# Fitting a minibinder to an SRPBCC domain-containing protein

An exposed hydrophobic surface poses a problem of shape: burying it is favorable, but oily side chains provide little directional guidance, and polar groups buried alongside them need partners. The site on this SRPBCC domain-containing protein combined such a surface with a polar edge.

Target sequence: MKTVRTEITIHAPAEKIWNILMDFEQYPYWNPFIKKISGEKKQHGKLEAFIQPEGQSGMRFRPTIQKYEPNREFQWLGNLWFSGIFDGRHSFKLIPLENGSTLFIHAEQFTGLLVTPLWRMLYAPTLKGFESMNVALKQRAETL

Starting binder, 64 residues: EDEESSFFFDFDFENLTRDELRKAIIIVFFTIFYYKKNGKENNPSFKFAIELLEKLFKQYQELQ

The target offered a hydrophobic loop (L80, W81, F82), a helical stretch (L114, P117, L118, R120, M121), and a polar loop (Q56, S57) beside M59. The binder met these with an N-terminal loop and two helices. All structures and binding changes here were computed from modelled interfaces, and none was measured.

Each candidate was made from the template, the best design up to that point. Substitutions always refer to the binder.

## 1. E3D and F48W

Binder E3 formed a salt bridge with target R62 but lay near the like charge of target E48. Binder F48, in the second helix, packed against target L80 and W81. Introducing both substitutions produced no appreciable shift in predicted binding, and the template stayed.

D3 had no stable contact, while W48 kept the same partners. Position 48 apparently had room for a larger aromatic ring.

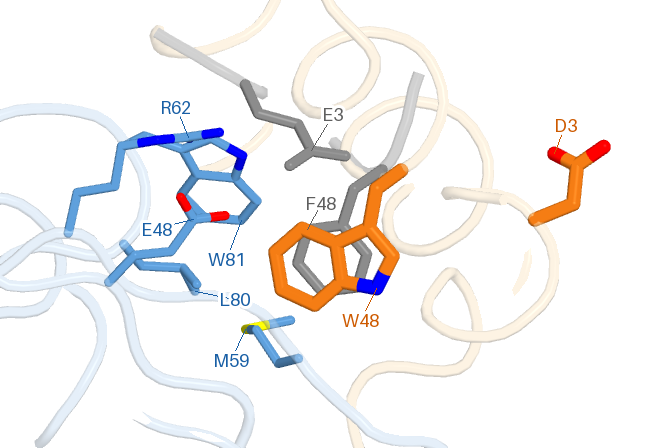
F48W and E3D with target E48, M59, R62, L80 and W81; in close-ups, old side chains are gray, new ones orange and target residues blue. Only one of the repeated predictions is pictured each time, with dashes for its possible hydrogen bonds; the text follows the consensus of the predictions, so the two can differ.

## 2. E3N, D12S and E20D

Binder E3 sat between opposite target charges, D12 had no stable contact, and E20 in the first helix lay against target P117 while pairing with R120. Judged against the template, this candidate's predicted hold was firmer, and all three substitutions were carried forward.

The shorter D20 preserved the salt bridge and P117 contact. S12 grazed target M121, N3 engaged nothing steadily, and binder N15 lost its backbone hydrogen bond to R120. Removing negative charge from the loop may have helped, but the contacts did not explain the gain.

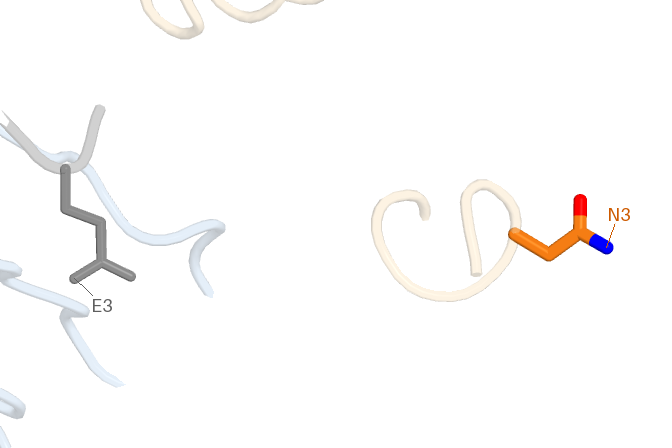
E3N, with the old binder overlaid on the new pose and no target residue near enough to draw.

## 3. F8V, K23S and L52D

Binder F8 rested on target S57, K23 on P117, and L52 on W81. Grafting these substitutions onto the template greatly loosened its predicted grip, and they were discarded.

No reliable pose emerged. Aspartate beside an indole ring was a plausible culprit, since shedding water around a charge is costly, but the other substitutions also removed packing surface.

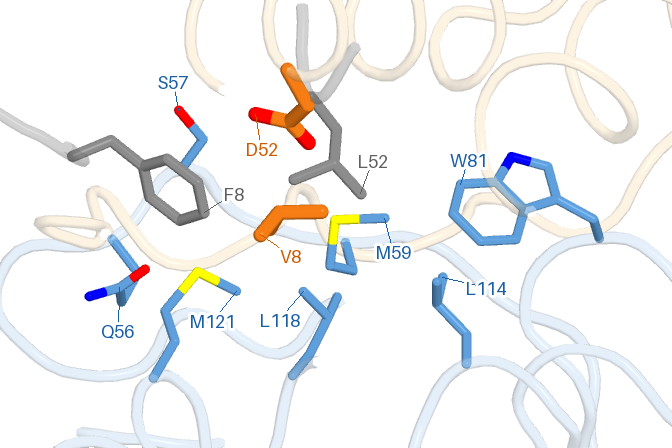
F8V and L52D overlaid on the earlier pose, with target Q56, S57, M59, W81, L114, L118 and M121.

## 4. F11L and Y35W

Binder F11 only brushed target Q56. Y35, in the first helix, packed against target W81 and F82 and hydrogen-bonded to the W81 backbone. This candidate's predicted affinity was lower than the template's, so it was dropped.

L11 reached target M121 and P125, and W35 retained the aromatic packing. However, the hydrogen bonds to W81 from both position 35 and binder S45 disappeared. The bulkier ring may have disturbed the fit around that loop.

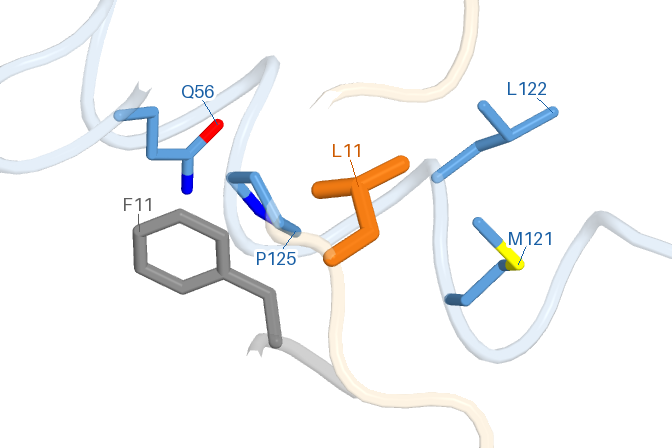
F11L, with the old binder overlaid on the new pose, beside target Q56, M121, L122 and P125.

## 5. D10G and F11Y

Binder D10 had no steady partner, and F11 again merely skimmed target Q56. The pair improved predicted affinity and became part of the template.

Y11 packed against target M121, L122 and P125 and hydrogen-bonded to T126. Binder F7 also gained target F86, and F8 gained L122. Tyrosine plausibly suited a hydrophobic patch with a polar rim, while glycine, itself without steady contact, may have let the loop settle. Their contributions could not be separated.

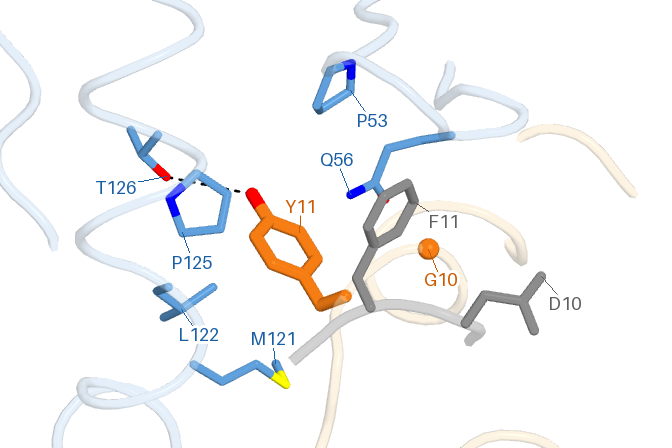
F11Y and D10G, with the old binder overlaid on the new pose, near target Q56, M121, L122, P125 and T126.

## 6. E4M and F7Y

In the binder's loop, E4 grazed target R60, and F7 packed against M59 and F86. Introducing these substitutions brought a decline in predicted binding, and neither was kept.

M4 found target F61, L80 and F86, but Y7 retained only M59. The hydroxyl may have been unwelcome in an oily spot, or methionine may have competed for F86. Added contacts did not guarantee a better design.

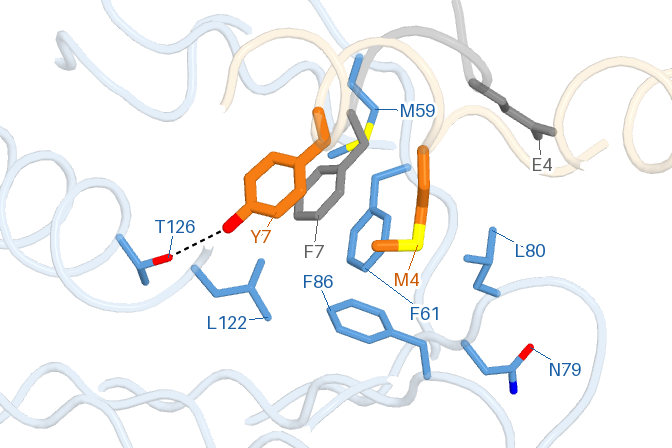
F7Y and E4M among target M59, F61, L80, F86 and L122.

## 7. Y11K and Y34R

Binder Y11 covered target M121, L122 and P125 and bonded to T126, while Y34 lay against F82. Against the template, the candidate's modelled hold was much looser, and it was set aside.

Its placement on the target was uncertain. Both substitutions exchanged a ring for a flexible cation beside hydrophobic surface. Position 11 had more contacts to lose, but this pair could not establish the cause.

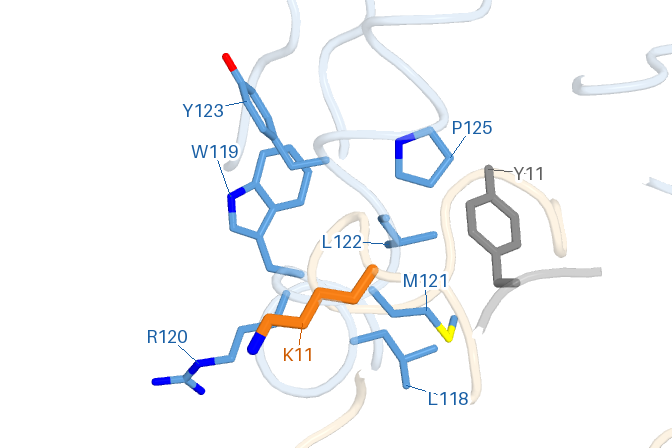
Y11K overlaid on the earlier pose, near target L118, R120, M121, L122 and P125.

## 8. E4Y and S6T

Binder E4 and S6 made only glancing contact with target R60 and G58, respectively. Adding these substitutions left the predicted grip essentially unchanged, so the template stood.

Y4 skimmed target R60, F61 and R62, and T6 skimmed G58 and M59. Binder N3 gained a hydrogen bond to the target N79 backbone, and binder V28 reached W81, without evident benefit. The start of the loop seemed peripheral.

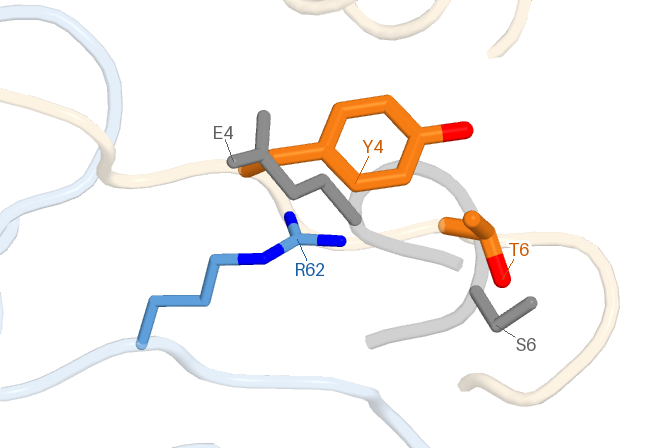
E4Y and S6T, with the old binder overlaid on the new pose, beside target R62.

## 9. F8I and F13Y

Binder F8 now nestled among target L80, F86, L118, M121 and L122, and F13 touched M121. Predicted affinity came out below the template's, and the candidate was dropped.

Y13 kept M121, but I8 packed only against target M59. The loop rearranged: binder F7 moved to target S57, while binder F9 took up F86 and M121. Isoleucine, branched close to the backbone, probably could not reach as the ring had.

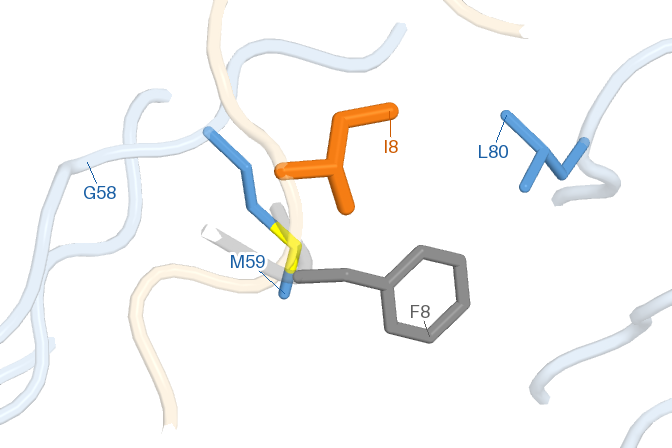
F8I, with the old binder overlaid on the new pose, near target G58, M59 and L80.

## 10. L16R, F48I and A49V

Binder L16 packed against target L118 and M121, F48 against L80 and W81, and A49 against W81. Together these substitutions sharply weakened predicted affinity, and none was retained.

No dependable pose was found. Arginine brought charge to an oily patch near target R120, while two beta-branched residues may have strained the second helix or its fit against W81. Any of these could have contributed.

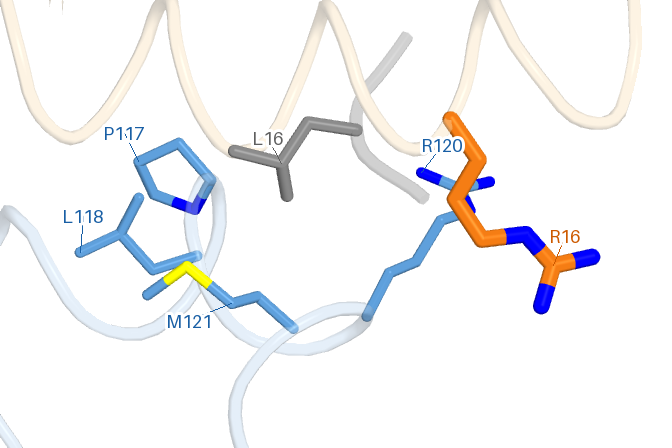
L16R overlaid on the earlier pose, with target P117, L118, R120 and M121.

## 11. F8I and A49N

Binder F8 occupied the hydrophobic patch around target F86, and the small A49 sat against W81. Introducing the pair caused a large decline in predicted binding, leaving the template in place.

I8 only brushed target G58, M59 and R60. N49 touched and hydrogen-bonded to W81, but binder Y35 and S45 lost their contacts with it, and F7 lost target F86. The drop exceeded that of candidate 9, which shared F8I, suggesting that asparagine crowded W81.

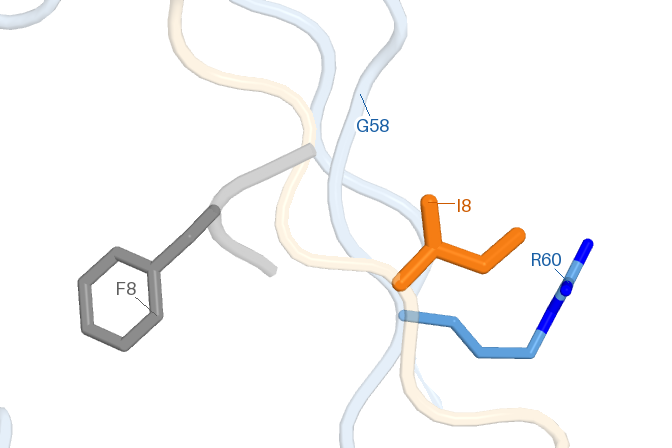
F8I, with the old binder overlaid on the new pose, beside target G58 and R60.

## 12. G10S and F48D

Binder G10 had no stable contact, whereas F48 lay against target L80 and W81. Judged against the template, this candidate's predicted hold was looser, and it was discarded.

S10 formed hydrogen bonds with target Q56 and S57, but D48 had no steady partner. Binder Y35 lost W81, and Y11 lost its bond to target T126. The new polar contacts probably could not repay the loss of aromatic packing.

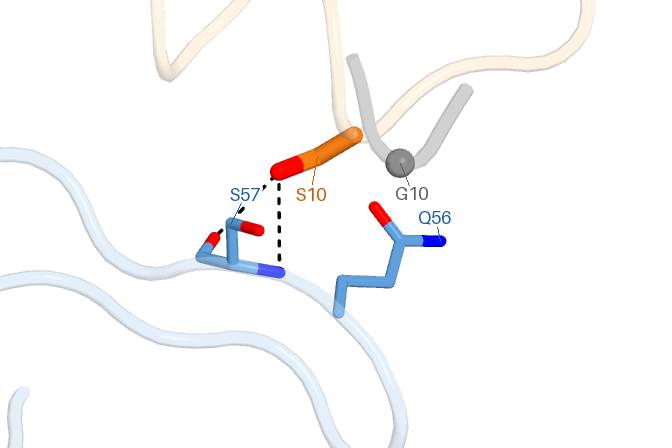
G10S beside target Q56 and S57.

## 13. S12W and A24M

Binder S12 grazed target M121, and A24 sat against P117. Grafting on these larger residues greatly loosened the predicted grip, and neither was kept.

The complex had no trustworthy pose. Alanine may have allowed a close approach to proline that methionine obstructed, although tryptophan could equally have displaced the loop.

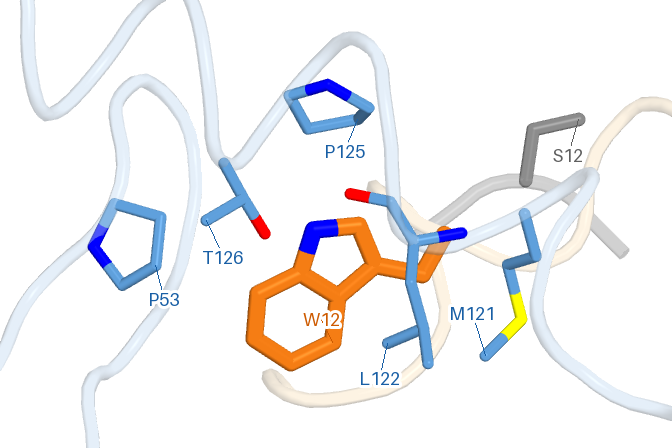
S12W overlaid on the earlier pose, near target P53, M121, L122, P125 and T126.

## 14. T31V, Y35F and N38Q

Along the binder's first helix, T31 touched target W81, Y35 touched W81 and F82, and N38 had no steady partner. Predicted affinity was similar to that of the template, which remained.

V31 spread across target W81, F82 and I85, whereas F35 kept only W81 and Q38 stayed unengaged. Binder F8 lost target L122, and Y11 its bond to T126. Gains and losses may have cancelled.

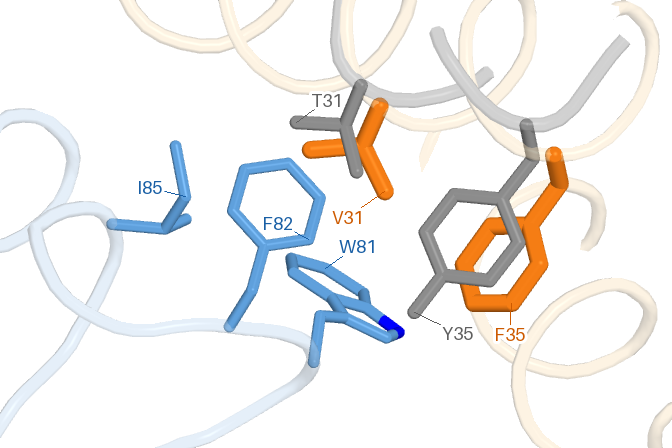
T31V and Y35F against target W81, F82 and I85.

## 15. F7Y and Y11A

Binder F7 packed against target M59 and F86, and Y11 spanned M121, L122, P125 and T126. The substitutions weakened predicted affinity and were dropped.

Y7 merely skimmed target S57 and G58, and A11 skimmed Q56 and M121. Alanine was presumably too short to replace the ring. F7Y again coincided with losing F86, though it was never tested alone.

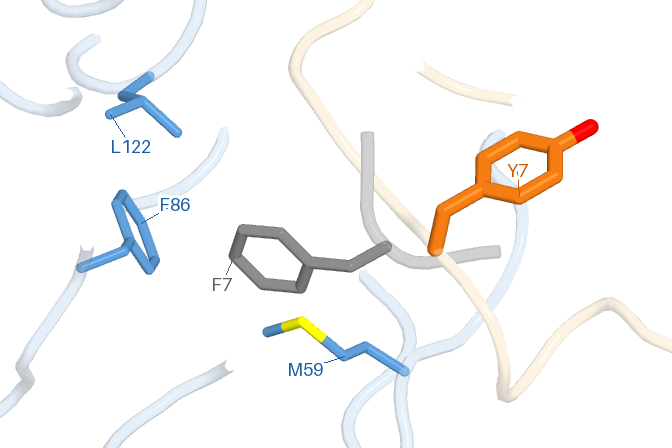
F7Y near target M59, F86 and L122.

## 16. F9N and T31V

Binder F9 had no stable target contact, and T31 touched W81. Introducing both substitutions improved predicted binding, and this candidate became the template.

N9 hydrogen-bonded through its backbone to target S57. V31 again covered W81, F82 and I85, while binder F30 gained F82 and L16 gained target R120. Valine replaces threonine's hydroxyl with a methyl, plausibly suiting these oily neighbors. Since T31V had also appeared in the neutral candidate 14, it could not take sole credit.

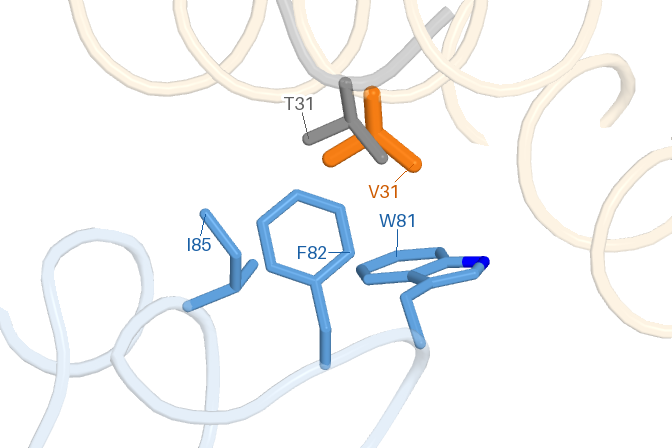
T31V against target W81, F82 and I85.

## 17. F8L, Y34R and L52F

In this template, binder F8 only grazed target S57, Y34 packed against F82, and L52 brushed W81 and L114. The candidate's predicted hold was neither firmer nor looser, so the template stayed.

L8 reached target L80, F86 and M121, F52 packed against W81, and R34 kept F82. Binder S6 bonded to the target R60 backbone, but binder L16, A24 and F30 lost contacts, perhaps offsetting the gains. Tolerance of Y34R here pointed toward Y11K as the larger problem in candidate 7.

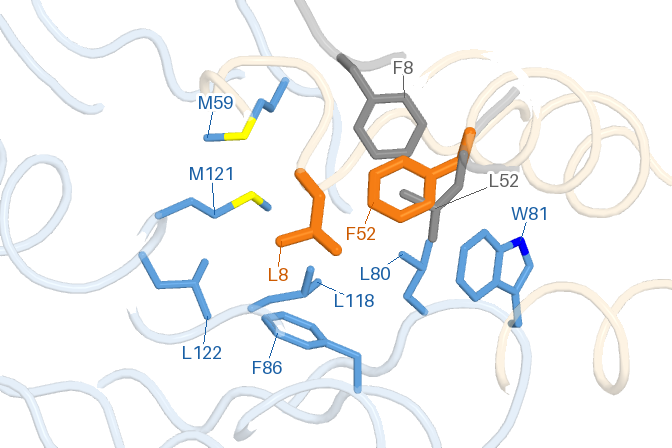
F8L and L52F, with the old binder overlaid on the new pose, among target M59, L80, W81, F86, L118, M121 and L122.

## The resulting design

Candidate 16 was the best overall, carrying E3N, F9N, D10G, F11Y, D12S, E20D and T31V. It was predicted to bind far better than the starting design, with a confidently modelled interface.

Final sequence: EDNESSFFNGYSFENLTRDDLRKAIIIVFFVIFYYKKNGKENNPSFKFAIELLEKLFKQYQELQ

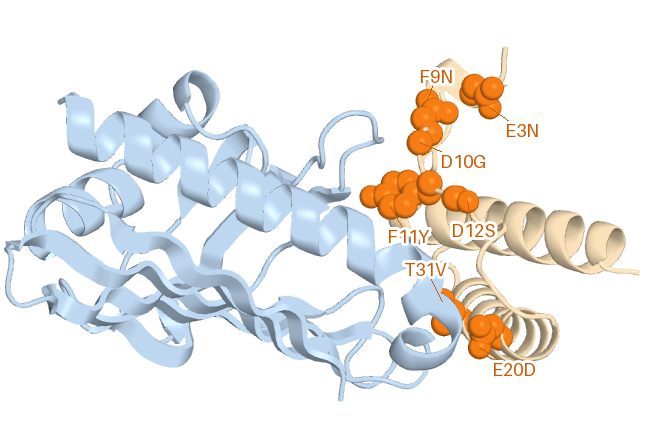
The whole final complex, with the target pale blue, the binder pale orange, and side chains that differ from the start as orange spheres.

## What this target wants

The predictions favored hydrophobic coverage of target W81, F82 and their neighbors by binder I27, F30, V31, Y35 and an aromatic residue at 48. At the target's helical stretch, they favored hydrophobic L16 against L118 and a carboxylate at binder 20 pairing with R120. Small alanines at binder 24 and 49 suited close approaches to target P117 and W81.

In the binder's loop, the favored arrangement placed Y11 and F13 against target M121, with the backbones of S6, N9 and G10 hydrogen-bonding to target Q56 or S57. This loop shifted between models, so its individual contacts were less certain.

The predictions disfavored aspartate at binder 48 or 52, positive charge at 11 or 16, beta-branching at 8, tyrosine at 7, and extra bulk at 12, 24 or 49. Because substitutions always came in groups, these preferences remained inferences.